The binder covered a mostly helical surface of a therian sulfurtransferase, where a hydrophobic patch lay among charged side chains. All structures and binding outcomes here were predicted by computation, and none was measured.

Target sequence: HTFIYLFSLFPACSPELRSSEGGHHLFCTAASQNITYKELKKLLHSKSKSNFLIDVREPWEILQCGQIPGSLNIPLGEIDQALQMNSEDFKEKYNQDMPSKSDNLVFCCLGGVRSKKALSTALLLGYESARHYPGGWKEWESYEYPEKKK

Starting 65-residue minibinder: QEFSPEQREFIDYLLERLRQMLESPDFQKDPEKYFKSSQFGRQLKRFVEENPEMAKEAMRELLNQ

Predicted structure:
Amino acid sequence: HTFIYLFSLFPACSPELRSSEGGHHLFCTAASQNITYKELKKLLHSKSKSNFLIDVREPWEILQCGQIPGSLNIPLGEIDQALQMNSEDFKEKYNQDMPSKSDNLVFCCLGGVRSKKALSTALLLGYESARHYPGGWKEWESYEYPEKKK
Amino acid sequence: QEFSPEQREFIDYLLERLRQMLESPDFQKDPEKYFKSSQFGRQLKRFVEENPEMAKEAMRELLNQ
């Protein structure tokens, strides 16, 4: 009965199992380059204009899943150009004030891989306080909209 | 037929979420109510309508156990 409803929506399949312990990630630089769910939630609640959250997912992903409240969507392929714009062009394109290089600039994506790349670009461009949220939309969604029950 | 890395990552995310849904007591008890009342159920319906090729691949992988 359960499978019949799933078929009516269009097929999906179940992977066998995951072998690796994900989550343990790149030993790239300082641990301060990561932000946790708890820290991100505090950052967003503070409403400071020096806090800037950029979601580097593609627009279709935002449309399908939604986004972390207050985030600005700038796809990964646009980040290098976006962070080198003058402030007028940035405001015109993204309808937001351009972040300063001292702002708390945070990147996120679905699962942390793309946002890590965006972080690297931002650091090279002089955004010395930049960080990324390695848990991404997957982790945010799991805390904000839990579906598991026992 | 070929999916971008972003699409591939999304398909894997969907499969994980589908697995969670299938194990959920709420879904097992009343799947129709679950789809009407849950965020994931609404997201899945929209995804299937707007992304049929990725949805087909996700189902193929689910069944190709």

Target W60, C65 and L110 formed the patch, flanked by R114 and the acidic pair E141 and E147. The binder laid its first helix across this surface and its fourth beside target Q64. Each variant was made from the current lead, the best design up to that point, and compared with it.

## Variant 1: Q43N

Binder Q43, in helix 4, hydrogen-bonded to the backbone of target C65. The sequence containing Q43N was predicted to bind more tightly and became the current lead. The shorter amide only grazed target Q64 and C65, so the contacts did not explain the gain.

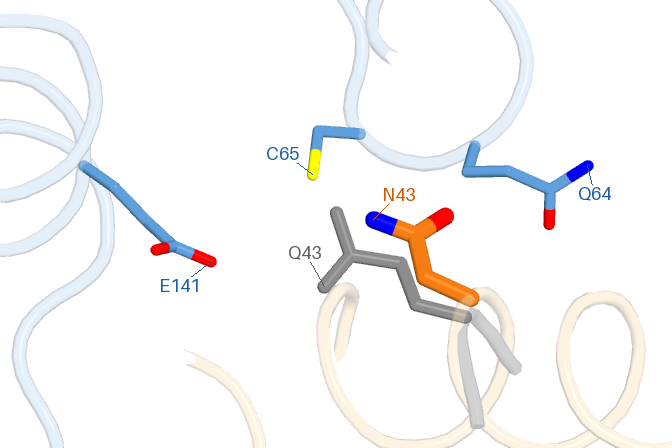
Q43N near target Q64, C65 and E141, with the old side chain gray, the new one orange and target residues blue. The close-ups each come from a single predicted structure, whose polar contacts are dashed; the discussion ignores those that don't recur across predictions.

## Variant 2: R17A+E50D

Binder R17, in helix 1, formed salt bridges with target E141 and E147, while E50, in helix 4, hydrogen-bonded to target Q64. When introduced together, R17A+E50D severely impaired predicted binding. No reliable pose emerged. Losing the charge pairing was a plausible cause, though the shorter acid may also have contributed.

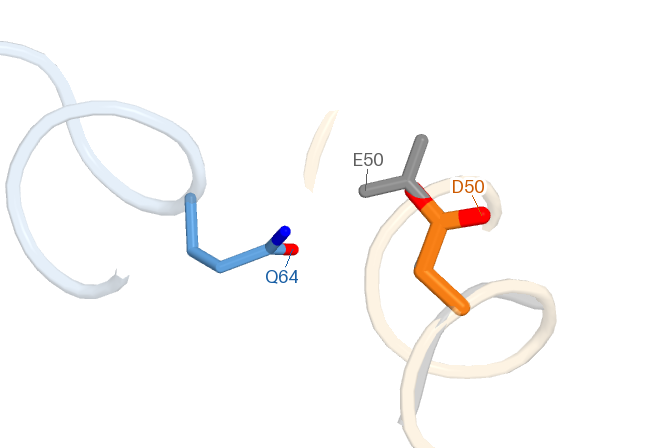
E50D beside target Q64, with the variant laid onto the earlier pose.

## Variant 3: F40M

Binder F40, in helix 4, lightly brushed target E141 and E147. F40M was predicted to be roughly neutral for binding and was not kept. In a shifted pose, methionine packed against target E141, Y145 and E147. Binder E16 gained a salt bridge to target K138, but binder R17 lost its bridge to target E147 and helix 1 lost some packing, so gains and losses may have cancelled.

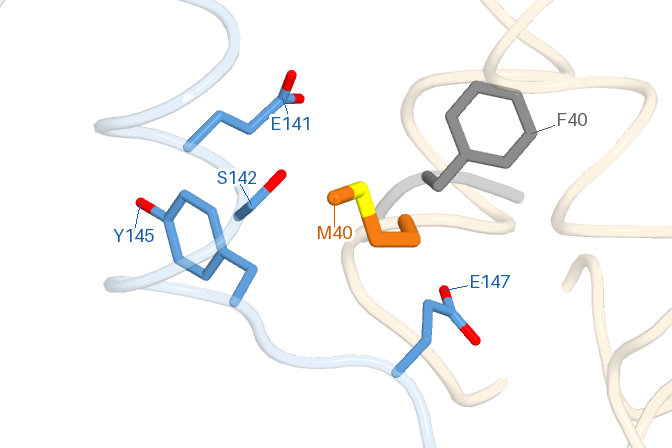
F40M near target E141, S142, Y145 and E147, with the old binder laid onto the new pose.

## Variant 4: P25K+E50N

Binder P25, in helix 2, rested against target K148, K149 and K150, and binder E50 hydrogen-bonded to target Q64. Given P25K+E50N, binding was expected to improve, and both mutations were carried forward. The pose shifted, with K25 making a backbone-to-backbone hydrogen bond to target K148 and packing against K150, while N50 had no lasting contact. Lysine has the backbone NH that proline lacks, but either mutation could have supplied the gain.

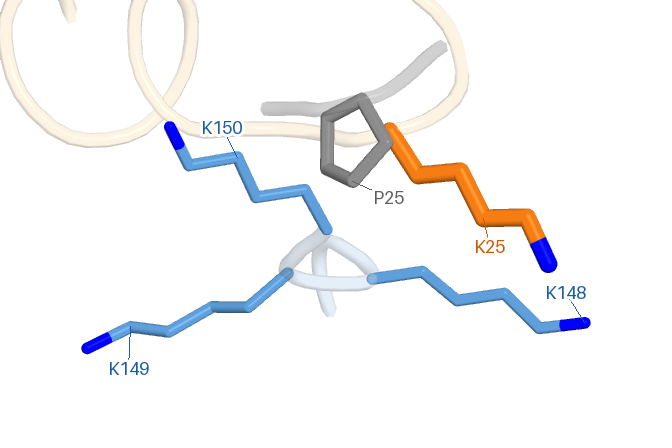
P25K beside target K148, K149 and K150.

## Variant 5: N51M

Binder N51, in the loop after helix 4, scarcely reached target Q64. The sequence containing N51M was computed to bind more tightly and became the current lead. Methionine packed against target W60 and Q64, probably because its longer, nonpolar side chain could reach and cover the tryptophan ring.

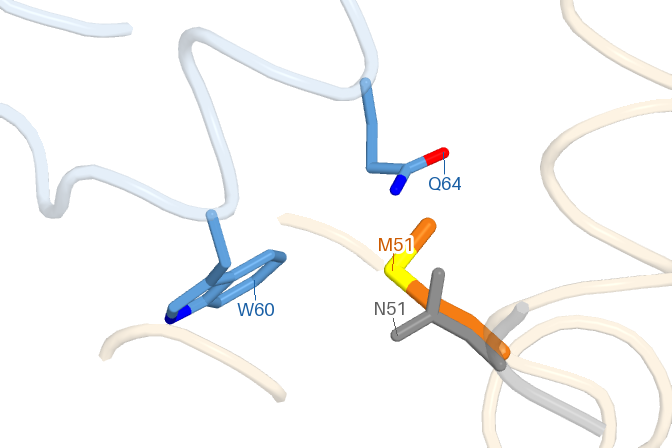
N51M beside target W60 and Q64.

## Variant 6: E6P+F35L

Binder E6, early in helix 1, lay against target R114, while F35, in helix 3, had no persistent target contact in the current lead. Introducing E6P+F35L greatly impaired modelled binding. The binder could not be placed with confidence. Either mutation might have disturbed its fold, proline by constraining the backbone or leucine by altering internal packing.

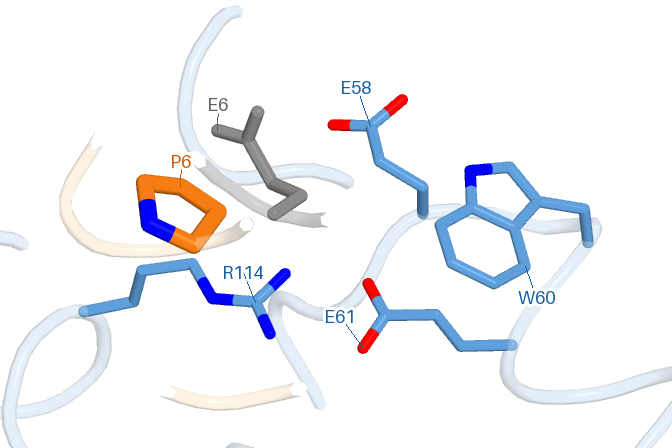
E6P near target E58, W60, E61 and R114, with the variant laid onto the earlier pose.

## Variant 7: Y34K

Binder Y34, in helix 3, both packed against and hydrogen-bonded to target E147. Y34K was predicted to be highly detrimental to binding. It gave no dependable pose. A positive charge facing the glutamate was apparently no substitute for a rigid ring holding a hydroxyl in place.

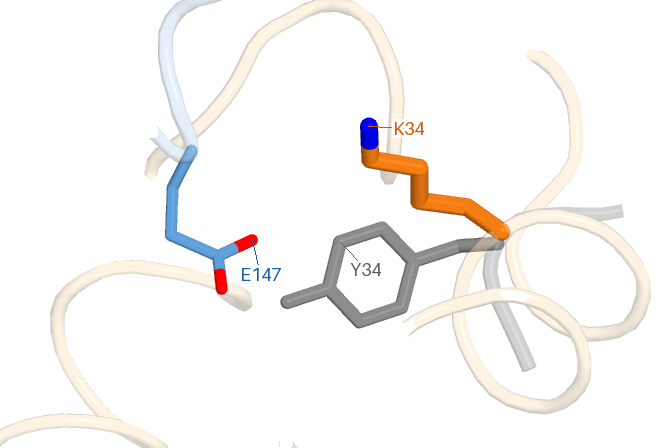
Y34K beside target E147.

## Variant 8: K25P

Binder K25 shared a backbone hydrogen bond with target K148 and leaned on K150. Given the reversion K25P, expected binding was essentially unaltered, and lysine stayed. Proline packed against target K149 and K150 without the hydrogen bond. That bond therefore seemed dispensable, hinting that E50N had mattered more in variant 4.

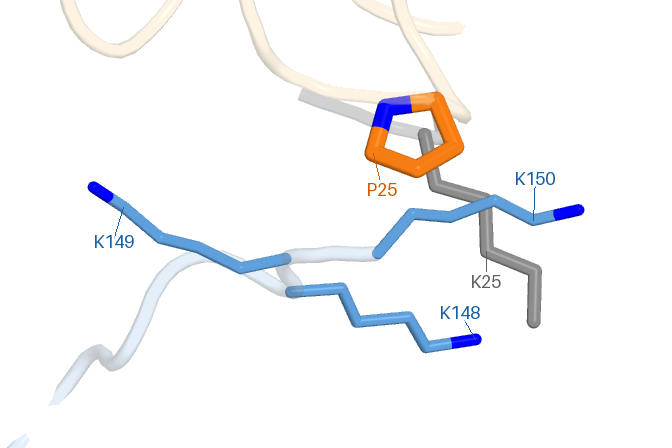
K25P near target K148, K149 and K150, with the old binder laid onto the new pose.

## Variant 9: F10I

Binder F10, in helix 1, sat against target W60 and C65. The sequence containing F10I was predicted to bind far more loosely. No convincing pose was found. Isoleucine is hydrophobic but short and branched, and probably could not reproduce the fit of a flat ring.

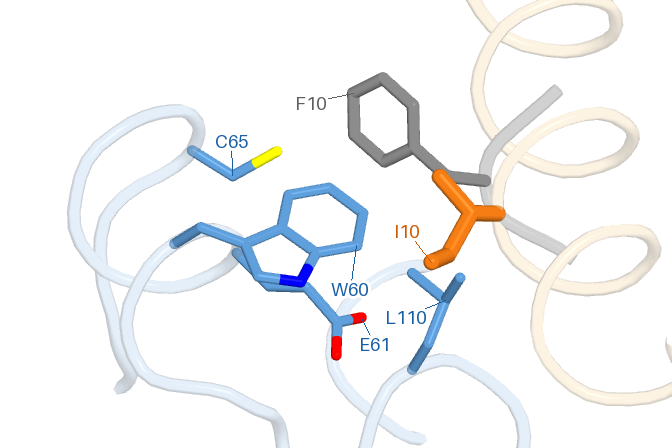
F10I near target W60, E61, C65 and L110, with the variant laid onto the earlier pose.

## Variant 10: F10Y

F10Y added a hydroxyl to the same binder ring that met target W60 and C65. In this binder, the mutation sharply impaired predicted binding. Tyrosine kept those contacts, but binder M54 no longer packed against target W60. The site may have been too snug or too nonpolar for the hydroxyl.

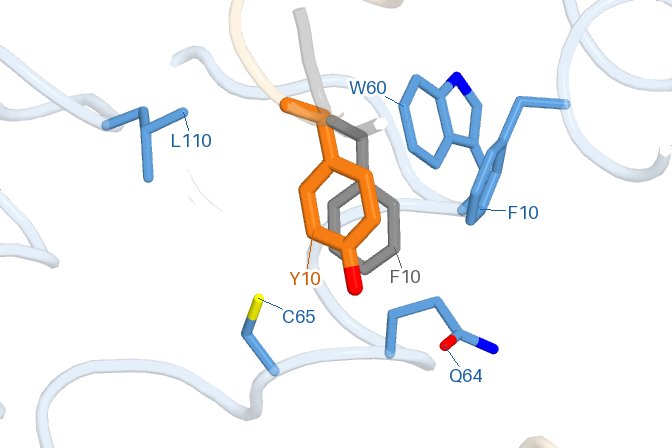
Binder F10Y near target W60, Q64, C65 and L110, with the old binder laid onto the new pose.

## Variant 11: N50G

In the current lead, binder N50 had come to hydrogen-bond with target Q64. N50G was predicted to be very detrimental to binding. Glycine made no stable contact, and despite new packing elsewhere, binder M51 lost its packing against target Q64, as did binder M54 against target W60. Added flexibility may have loosened the end of helix 4 and the segment after it.

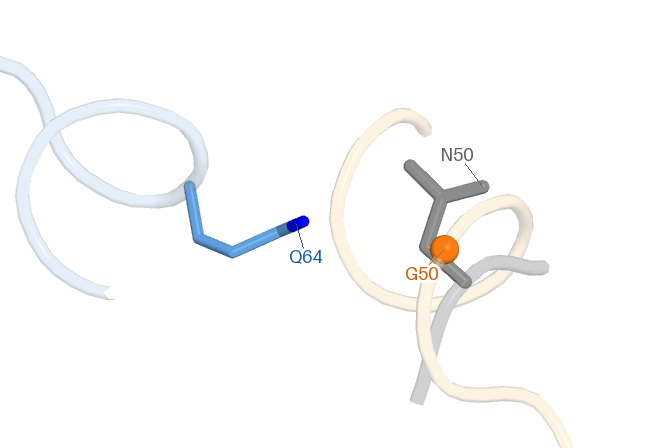
N50G beside target Q64.

## Variant 12: Q39R+F40K

In binder helix 4, Q39 packed against target Y145 and F40 just touched target E147. Given Q39R+F40K, binding was expected to be greatly diminished. R39 found no steady partner, while K40 hydrogen-bonded to the backbone of target Y145 and packed against Y145 and E147. Binder F10 lost its packing against target C65, and binder F47 against target Q64, which may have outweighed the new contacts.

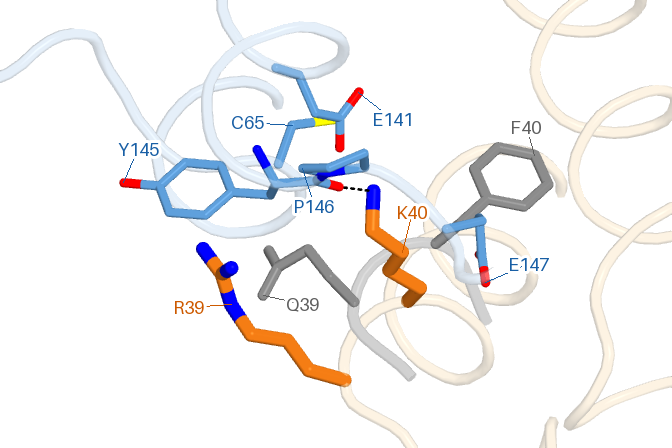
Q39R+F40K near target C65, E141, Y145 and E147, with the old binder laid onto the new pose.

## Variant 13: R17Y+F47N+M51H

Binder R17 paired with target E141 and E147, F47 in helix 4 covered target Q64 and C65, and binder M51 met target W60 and Q64. Once introduced, R17Y+F47N+M51H badly impaired computed binding. The pose was left uncertain. Charge pairing and nonpolar bulk were altered together, so no single mutation could be blamed.

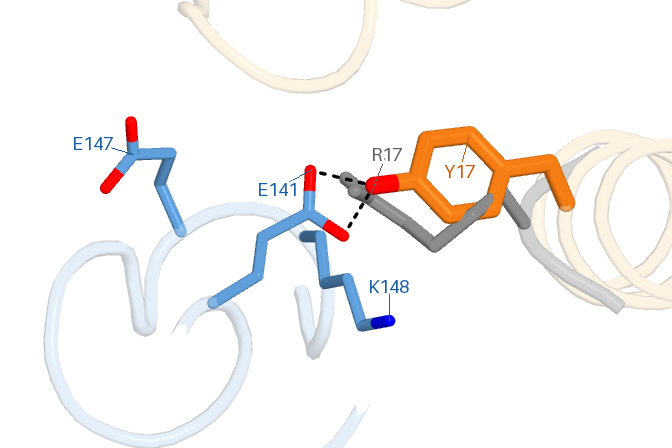
R17Y near target E141, E147 and K148.

## Variant 14: E6Q+R17K+R46V

Binder E6 touched target R114, and binder R17 bridged the acidic pair. R46, in helix 4, packed against target Q64 and hydrogen-bonded to its backbone. E6Q+R17K+R46V was predicted to be strongly detrimental to binding. No trustworthy pose resulted. Lysine lacks arginine's broad hydrogen-bonding group and valine's side chain cannot hydrogen-bond, but the individual effects remained unresolved.

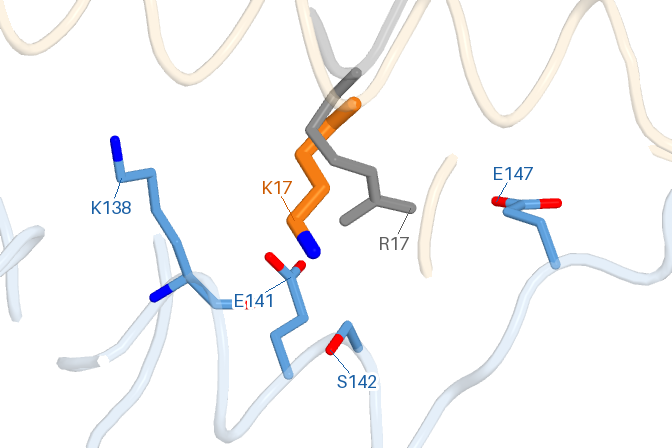
R17K near target K138, E141, S142 and E147, with the variant laid onto the earlier pose.

## Variant 15: E9F+K25P+S38P

Binder E9, in helix 1, packed against target L110 and formed a salt bridge with R114. Binder K25 contacted target K148 and K150, while binder S38, in a loop, had no regular partner. Given E9F+K25P+S38P, much weaker binding was expected. The binder had no well-defined placement. Since K25P alone had been about neutral, the lost salt bridge or a stiffened loop was the likelier cause.

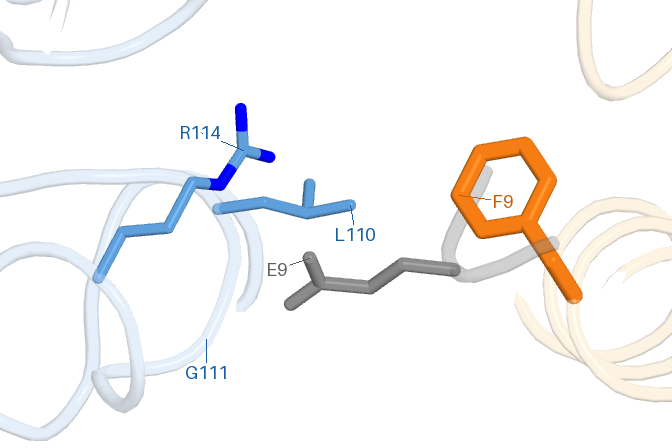
E9F near target L110, G111 and R114, with the variant laid onto the earlier pose.

## Variant 16: E6P+L14M+Q39R

Binder E6 lay against target R114 and binder Q39 against target Y145, while L14, in helix 1, made no sustained target contact. The sequence containing E6P+L14M+Q39R was predicted to bind more tightly and became the current lead.

P6 packed against target E58 and R114, and M14 still lacked a steady contact. R39 retained the packing against target Y145, adding a salt bridge to E141 and a hydrogen bond to the C65 backbone. Binder F10 also reached target Q64, though some packing elsewhere and the backbone bond of binder K25 were lost. The arginine's links plausibly helped, but no variant isolated them. E6P and Q39R had each appeared in a much poorer variant, suggesting that their accompanying mutations mattered.

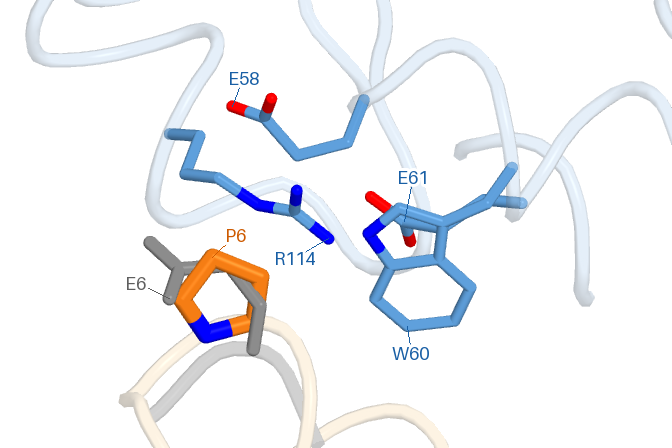
E6P near target E58, W60, E61 and R114.

## The resulting design

Variant 16 was the best overall, with far better predicted binding than the start and a confidently modelled interface. It carried E6P+L14M+P25K+Q39R+Q43N+E50N+N51M.

Final sequence: QEFSPPQREFIDYMLERLRQMLESKDFQKDPEKYFKSSRFGRNLKRFVENMPEMAKEAMRELLNQ

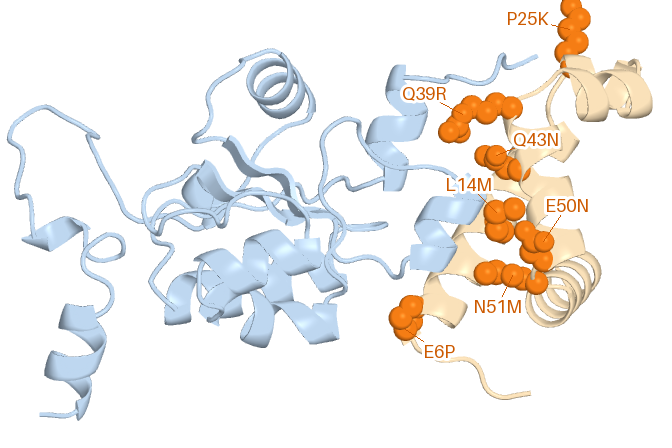
The final complex, with the target pale blue, the binder pale orange and side chains that differ from the start as orange spheres.

The predictions favored nonpolar cover for target W60 and C65, with phenylalanine at binder position 10 and methionine at 51, supported by the unchanged Y13 and M54. Target E141 and E147 were best met by binder R17 and Y34, joined by R39 in the best combination. Around target Q64 and C65, the favored binder had asparagine at 43 and 50 and retained R46 and F47, while its E9 paired with target R114. Binder positions 25 and 40 tolerated proline and methionine, respectively.

The clearest changes to avoid in the binder were isoleucine or tyrosine at 10, lysine at 34 and glycine at 50. Every variant replacing binder R17 was also predicted to bind far more weakly, as were those replacing E9, F35, S38, R46 or F47 or introducing K40, although these changes were only tested in combination.